User: The target is an HTH hxlR-type domain-containing protein from Pseudomonadota: MKDDLAAHCPIARSLLCVGDSWSILILRDAFLGLTRFDQFRKSLGIAPTMLTSRLATLTEEGLLEKRRYMERPPRDEYVLTPAGQDFLPVLIMLNAWGTKHRAGGDLTRYVDTETGKSIVPIAVDLETGARIGTRPIRTIDGKSGVAFAPPRADVLS

The starting nanobody, numbered sequentially, is: QVQLQESGGGLVQAGGSLRLSCAASGRTLSDLSVGWFRQAPGKEREFVAAVGSSRGSTYYADSVKGRFTISRDNAKNTVFLQMNSLKPEDTAVYYCAGGYGIILQIPPEYFSYWGKGTQVTVSS

Predicted structure:
């Protein structure tokens, strides 16, 4: 179970990239235009060794791209890839959930620049147009199929 | 390595118009958010207008809404600031700035590349 957690679970695979305390916050700051180590460190108050580790992981997983912006001295910046940019709706939904269920104080708002109004995100199913949660949902196990049986003895022991 | 170059500044009478241009070398502007900032003598650099990358929305400081229009021409790798109904208070050095932000930010620290500026002077 633990050793193949990500084998058939896209949520588990995503958490390998963003499932720590800092990675989504680094992506948030990258969406705002921060690209340099010192900018992330100052914004987040994150320990330098932790920031180094998280930037490396986000780069290895293809959510950030390391680019040289100055040759002398050599200096690098971290820029969102297309895969990293696709995280924006997830970030906005996470903020909306937090605003609703972790309320208190003056909270950050995301605003549509043309209307001037706070964004109120909803998730819909493309096929039905229905808001997620209003129609029945079931799962289909990604590892089901052929007669190849998984090991069961160590689970029952 | 990336260089931004402003042009189109100059002297104009109050009520007149100017069009500023921002061109880039070494990088395609369509991948960047582009902002215009201005700084009058003795004042802090202030936000004027911005346009997001390739399909991004525009945003304007309250002091210029309705008078200034920012636009992007990706074919020419250029961003423009059309300034109409100019006032003496608009007198400043205008800077073009480029950044990687997807969510638009106003403070200058969210922009990675800066031009050298172009002077706009509005006489009364």
């Amino acid at each position: 179970m633990k050793d193949d957690l990500a084998a058939h679970c896209p949520i588990a695979r995503s958490l390998l990239c963003v499932g720590d305390s800092w990675s989504i916050l680094i992506l948030r700051d990258a969406f705002l235009g921060l690209t340099r180590f010192d900018q992330f460190r100052k914004s987040l108050g994150i320990a330098p060794t932790m920031l180094t580790s998280r930037l490396a992981t986000l780069t290895e997983e293809g959510l950030l791209e390391k680019r040289r912006y100055m040759e002398r001295p050599p200096r690098d910046e971290y820029v969102l890839t297309p895969a990293g940019q696709d995280f924006l709706p997830v970030l906005i939904m996470l903020n909306a959930w937090g605003t609703k269920h972790r309320a208190g104080g003056d909270l950050t708002r995301y605003v549509d620049t043309e209307t001037g109004k706070s964004i109120v995100p909803i998730a819909v199913d493309l096929e039905t147009g229905a808001r997620i949660g209003t129609r029945p949902i079931r799962t289909i196990d990604g590892k089901s199929g052929v007669a190849f049986a998984p090991p069961r003895a160590d689970v029952l022991s | 390595q990336v260089q931004l170059q402003e042009s189109g500044g100059g002297l104009v009478q109050a009520g007149g118009s100017l069009r500023l241009s921002c061109a880039a070398s070494g990088r395609t502007l369509s991948d960047l958010s582009v902002g215009w900032f201005r700084q009058a003598p003795g004042k802090e650099r202030e936000f004027v207008a911005a346009v997001g990358s390739s399909r991004g929305s525009t945003y304007y400081a309250d002091s210029v809404k309705g008078r200034f229009t920012i636009s992007r021409d990706n074919a020419k790798n250029t961003v423009f600031l059309q300034m109409n109904s100019l006032k003496p208070e608009d007198t400043a050095v205008y800077y073009c700035a480029g950044g990687y932000g997807i969510i638009l930010q106003i403070p200058p620290e969210y922009f990675s590349y800066w031009g050298k500026g172009t002077q706009v002077t509005v006489s009364s």

Reply: All structures and binding outcomes here are predictions, with no measurements behind them.

User: What happens with binder mutations Ser33 to Thr and Ser112 to Asn?

Reply: Predicted binding is improved, and this mutant becomes the template for further mutations. In CDR3, Ser112 only grazes the target, whereas Asn hydrogen-bonds to its Thr35 and Glu77. Position 33 in CDR1 makes no lasting contact either way, but the pair leaves the credit unsettled.

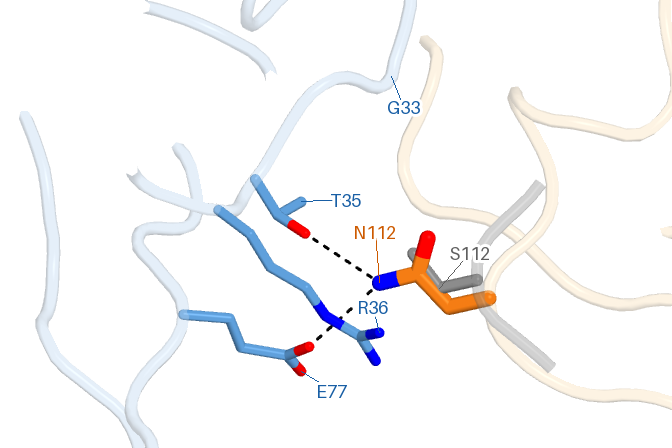
Ser112 to Asn, with the old side chain gray, the new one orange, and target Gly33, Thr35, Arg36 and Glu77 blue. Throughout, dashed lines are the polar contacts of just the one model drawn; the text counts only contacts that most of the models share.

User: What about Gly101 to Ser in CDR3?

Reply: Predicted binding is essentially unchanged, so the template stays. Glycine brushes target residues 30 to 33, while serine hydrogen-bonds to the backbone of target Leu32, to no evident benefit.

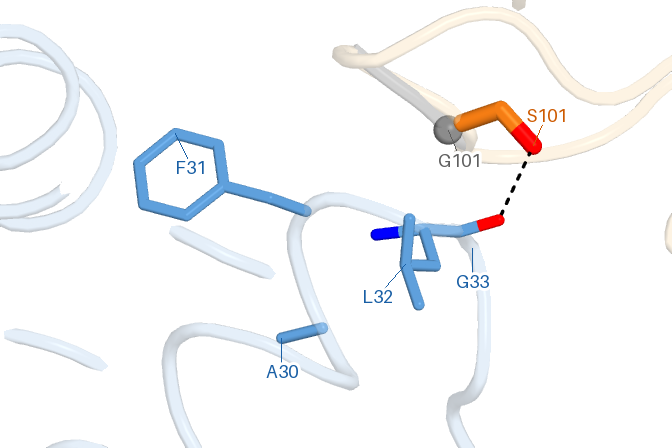
Gly101 to Ser beside target Ala30, Phe31, Leu32 and Gly33.

User: And changing Asn112 back to Ser?

Reply: It ranks about the same, and Asn stays. The bonds to target Thr35 and Glu77 give way to a backbone hydrogen bond with target Arg36. This suggests that binder Thr33 contributes to the earlier gain, though the contacts don't show how.

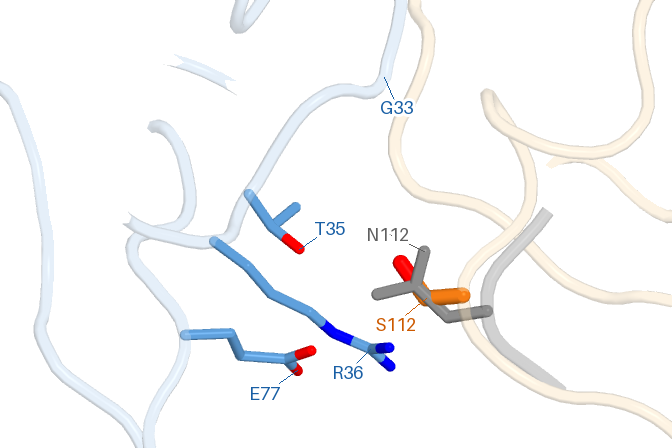
Asn112 to Ser near target Thr35, Arg36 and Glu77.

User: How does Tyr100 to Lys in CDR3 fare?

Reply: It is a poorer predicted binder. Tyrosine lies against target Thr35 and Val79 and hydrogen-bonds to Arg67. Lysine keeps the Val79 contact and forms a salt bridge with target Glu77, but sits near the positive Arg67, while binder Asn112 loses its Glu77 bond. Repulsion and lost ring packing probably outweigh the bridge.

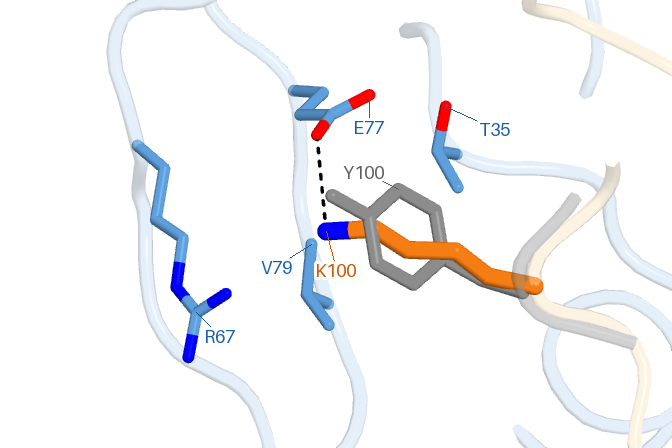
Tyr100 to Lys among target Thr35, Arg67, Glu77 and Val79.

User: What does Ile102 to Phe do in that loop?

Reply: The modelled interface deteriorates sharply. Both residues rest on target Phe31 and share a backbone hydrogen bond with it, and the ring also reaches target Leu80 and Gln85. Those added contacts don't explain the drop, though the ring may fit awkwardly.

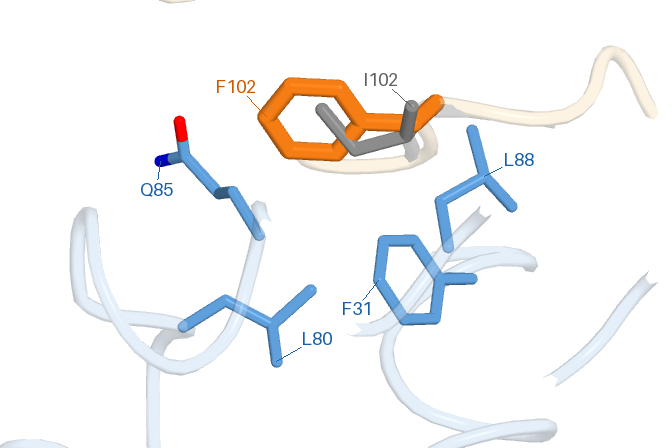
Ile102 to Phe with target Phe31, Leu80, Gln85 and Leu88.

User: Consider Thr28 to Pro and Asp31 to Glu in CDR1, with Ser53 to Arg and Ser54 to Asn in CDR2.

Reply: The predicted effect is positive, and all four enter the template. None of the old residues holds a target contact. Glu31, one carbon longer than Asp, now forms a salt bridge with target Arg67, and Arg53 skims target Gln85, while positions 28 and 54 remain unengaged. The bridge is a plausible cause, but it is not isolated.

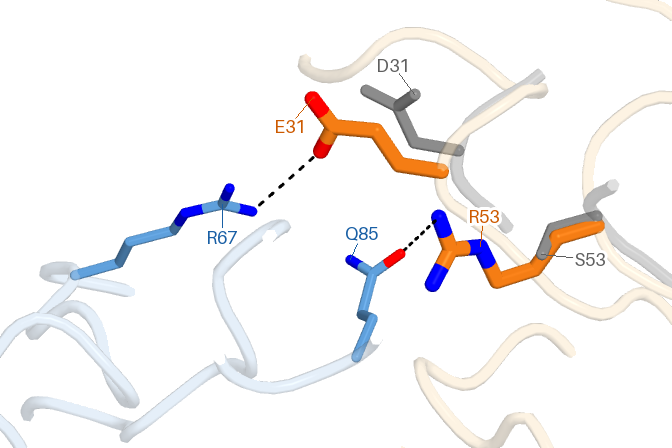
Asp31 to Glu and Ser53 to Arg with target Arg67 and Gln85.

User: What about Ile102 to Arg with Tyr113 to Phe, both in CDR3?

Reply: This mutant ranks far worse and cannot be placed reliably on the target. It puts a charge where isoleucine meets target Phe31 and removes the hydroxyl suited to bonding target Glu77. Either could be responsible.

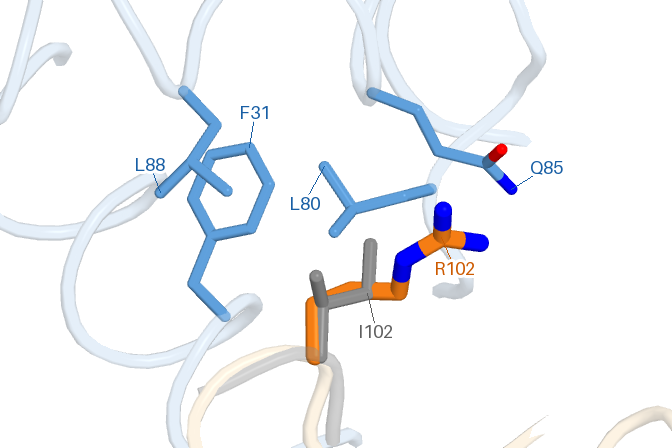
Ile102 to Arg near target Phe31 and Gln85.

User: And Tyr100 to Asp, Leu104 to Lys, Glu109 to Asp and Asn112 to Lys?

Reply: Predicted binding is greatly reduced, with no dependable binding geometry. In the template's CDR3, Leu104 and Glu109 hardly meet the target, but Tyr100 bonds to its Arg67 and Asn112 lies against its Arg36. The mutations could remove ring packing and bring lysine near a like charge, although their effects can't be separated.

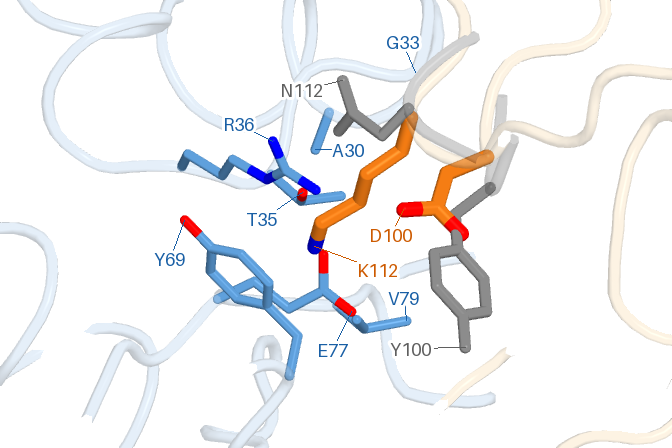
Tyr100 to Asp and Asn112 to Lys, overlaid on the template's pose, near target Thr35, Arg36, Glu77 and Val79.

User: What follows from Glu31 to Gln, Arg53 to Phe, Tyr100 to Thr and Tyr110 to Asn?

Reply: The predicted effect is strongly negative, and the binder's position becomes uncertain. Glutamine lacks the charge that pairs with target Arg67. Two CDR3 rings also go, including binder Tyr110, which covers target Leu32 and Leu34. Any of these losses might matter.

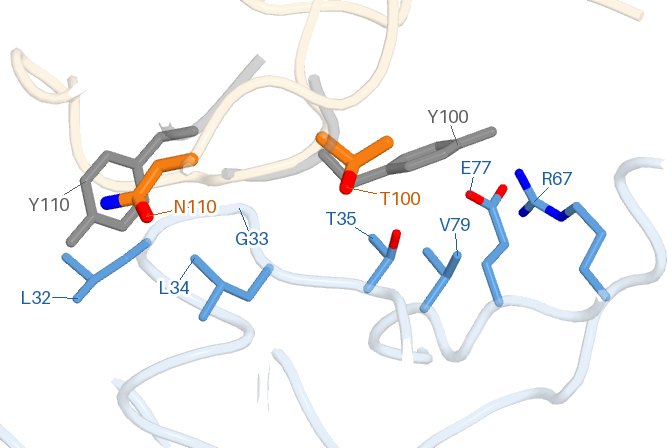
Tyr100 to Thr and Tyr110 to Asn with target Leu32, Leu34, Thr35 and Arg67.

User: How about Tyr59 to Glu in CDR2?

Reply: It is a much poorer predicted binder. Either residue only brushes target Thr113. Elsewhere, binder Tyr100 gains a hydrogen bond to target Glu77 and binder Asn112 loses one to target Gln39, shifts that hardly explain so large a fall.

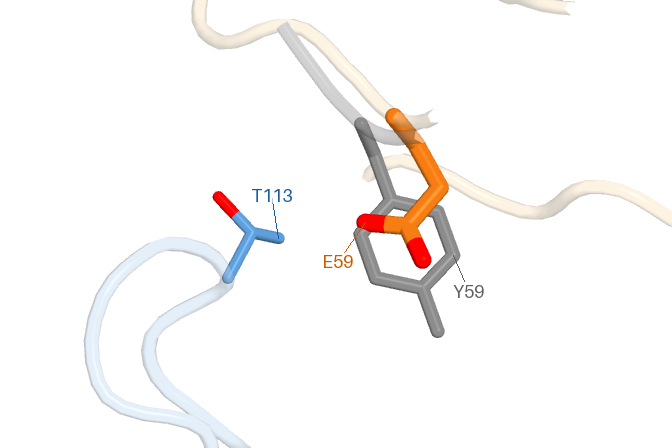
Tyr59 to Glu beside target Thr113.

User: And Ile102 to Thr?

Reply: Predicted binding is sharply reduced, and no trustworthy pose emerges. Threonine branches like isoleucine but is smaller and polar, so hydrophobic contact with target Phe31 probably matters.

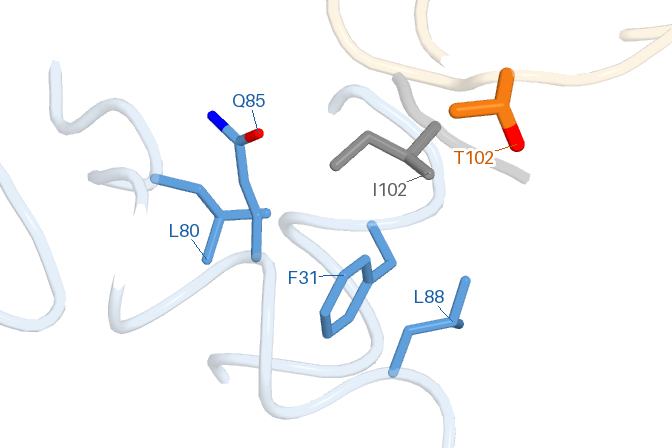
Ile102 to Thr, overlaid on the template's pose, near target Phe31 and Gln85.

User: What do Tyr59 to Gln and Leu104 to Tyr do?

Reply: The modelled interface deteriorates markedly. Both positions still just graze target Thr113. However, binder Gln105 and Tyr110 come away from target Leu32, and binder Tyr100 switches its bond from target Arg67 to Glu77, so the harm may be indirect.

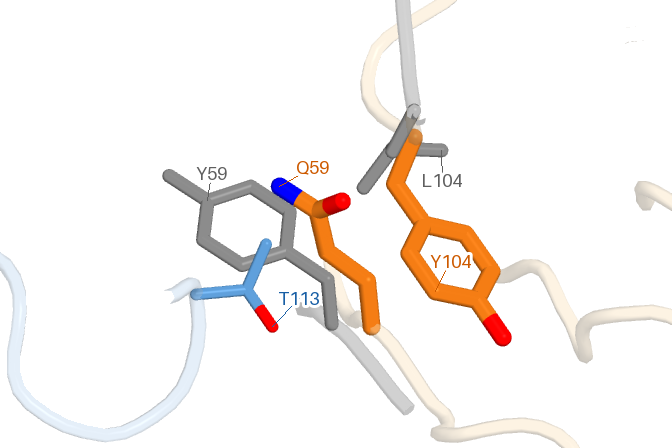
Tyr59 to Gln and Leu104 to Tyr around target Thr113.

User: How about Tyr100 to Phe with Ile102 to Leu?

Reply: The pair ranks worse. Both keep their packing partners, but phenylalanine has no hydroxyl to bond with target Arg67. That loss, leucine's different branching, or both may be the cause.

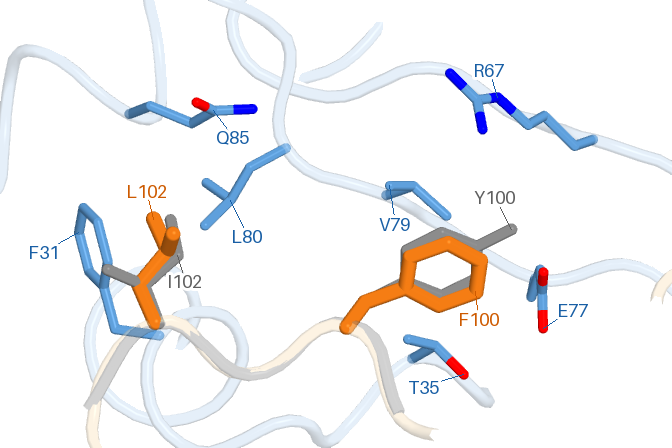
Tyr100 to Phe and Ile102 to Leu with target Phe31, Thr35, Arg67 and Val79.

User: And Asn112 to Trp?

Reply: This is a far poorer predicted binder, with no reliable placement. Asn hydrogen-bonds to target Thr35 and Gln39 and leans on Arg36. Since serine is tolerated here, tryptophan is probably too bulky for this polar patch.

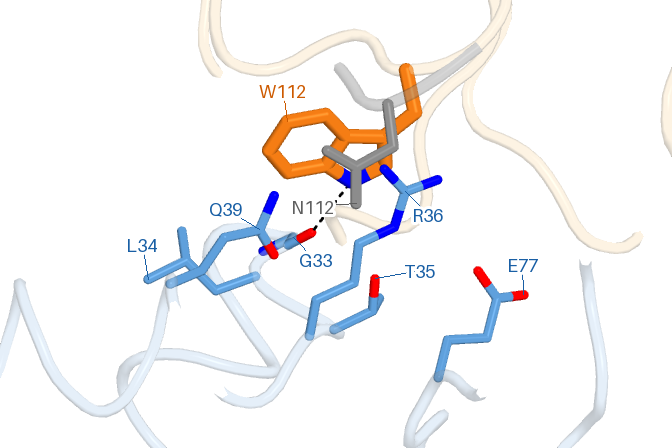
Asn112 to Trp near target Thr35, Arg36 and Gln39.

User: What happens with Gly52 to Glu in CDR2?

Reply: The modelled interface improves, making this the template. Glycine has no lasting contact, whereas glutamate rests against target Thr113 and hydrogen-bonds to it. Target Glu114 also gains a salt bridge from binder Arg55 and a hydrogen bond from binder Ser57, suggesting that the mutation settles CDR2 against this target loop.

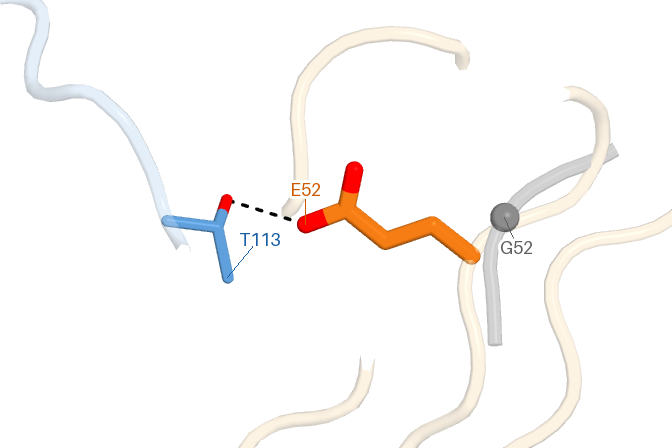
Gly52 to Glu beside target Thr113.

User: What about Glu52 to Asp, Tyr100 to Gly, Ile103 to Phe and Leu104 to Val?

Reply: The mutant ranks far worse, and its pose is uncertain. Aspartate may fall short of target Thr113, and glycine removes the ring from target Thr35 and Val79. Phenylalanine may crowd the site that Ile103 occupies among target Phe31, Leu32, Leu88 and Tyr110. No single mutation can be blamed.

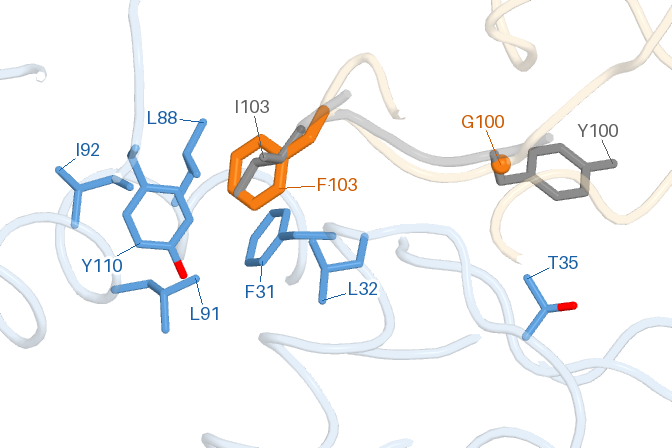
Ile103 to Phe and Tyr100 to Gly with target Phe31, Leu32, Thr35, Leu88 and Tyr110.

User: Which design is best overall?

Reply: The Gly52 to Glu mutant, which also carries Thr33, Asn112, Pro28, Glu31, Arg53 and Asn54. It ranks far better than the start and has a confidently predicted interface: QVQLQESGGGLVQAGGSLRLSCAASGRPLSELTVGWFRQAPGKEREFVAAVERNRGSTYYADSVKGRFTISRDNAKNTVFLQMNSLKPEDTAVYYCAGGYGIILQIPPEYFNYWGKGTQVTVSS

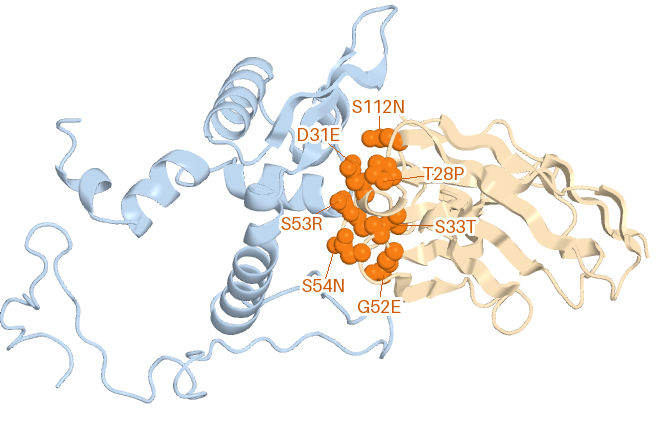
The final complex, with the target pale blue, the binder pale orange and side chains that differ from the start as orange spheres.

User: What does this target want from a binder?

Reply: The predictions favor a hydrophobic CDR3 core, with Ile102 and Ile103 backbone-bonded to target Phe31 and binder Tyr110 covering target Leu32 and Leu34. Tyr100 supplies a ring for target Thr35 and Val79 and a hydroxyl for Arg67. Around this core they favor polar partners: binder Glu31 for target Arg67, Tyr113 for target Glu77, Glu52 for target Thr113, and Arg55 and Ser57 for target Glu114. Binder position 112 suits a small polar residue, and Tyr59 is worth keeping despite its modest contact. The predictions disfavor aromatic or polar replacements at 102, bulk at 112, and positive charge at 100.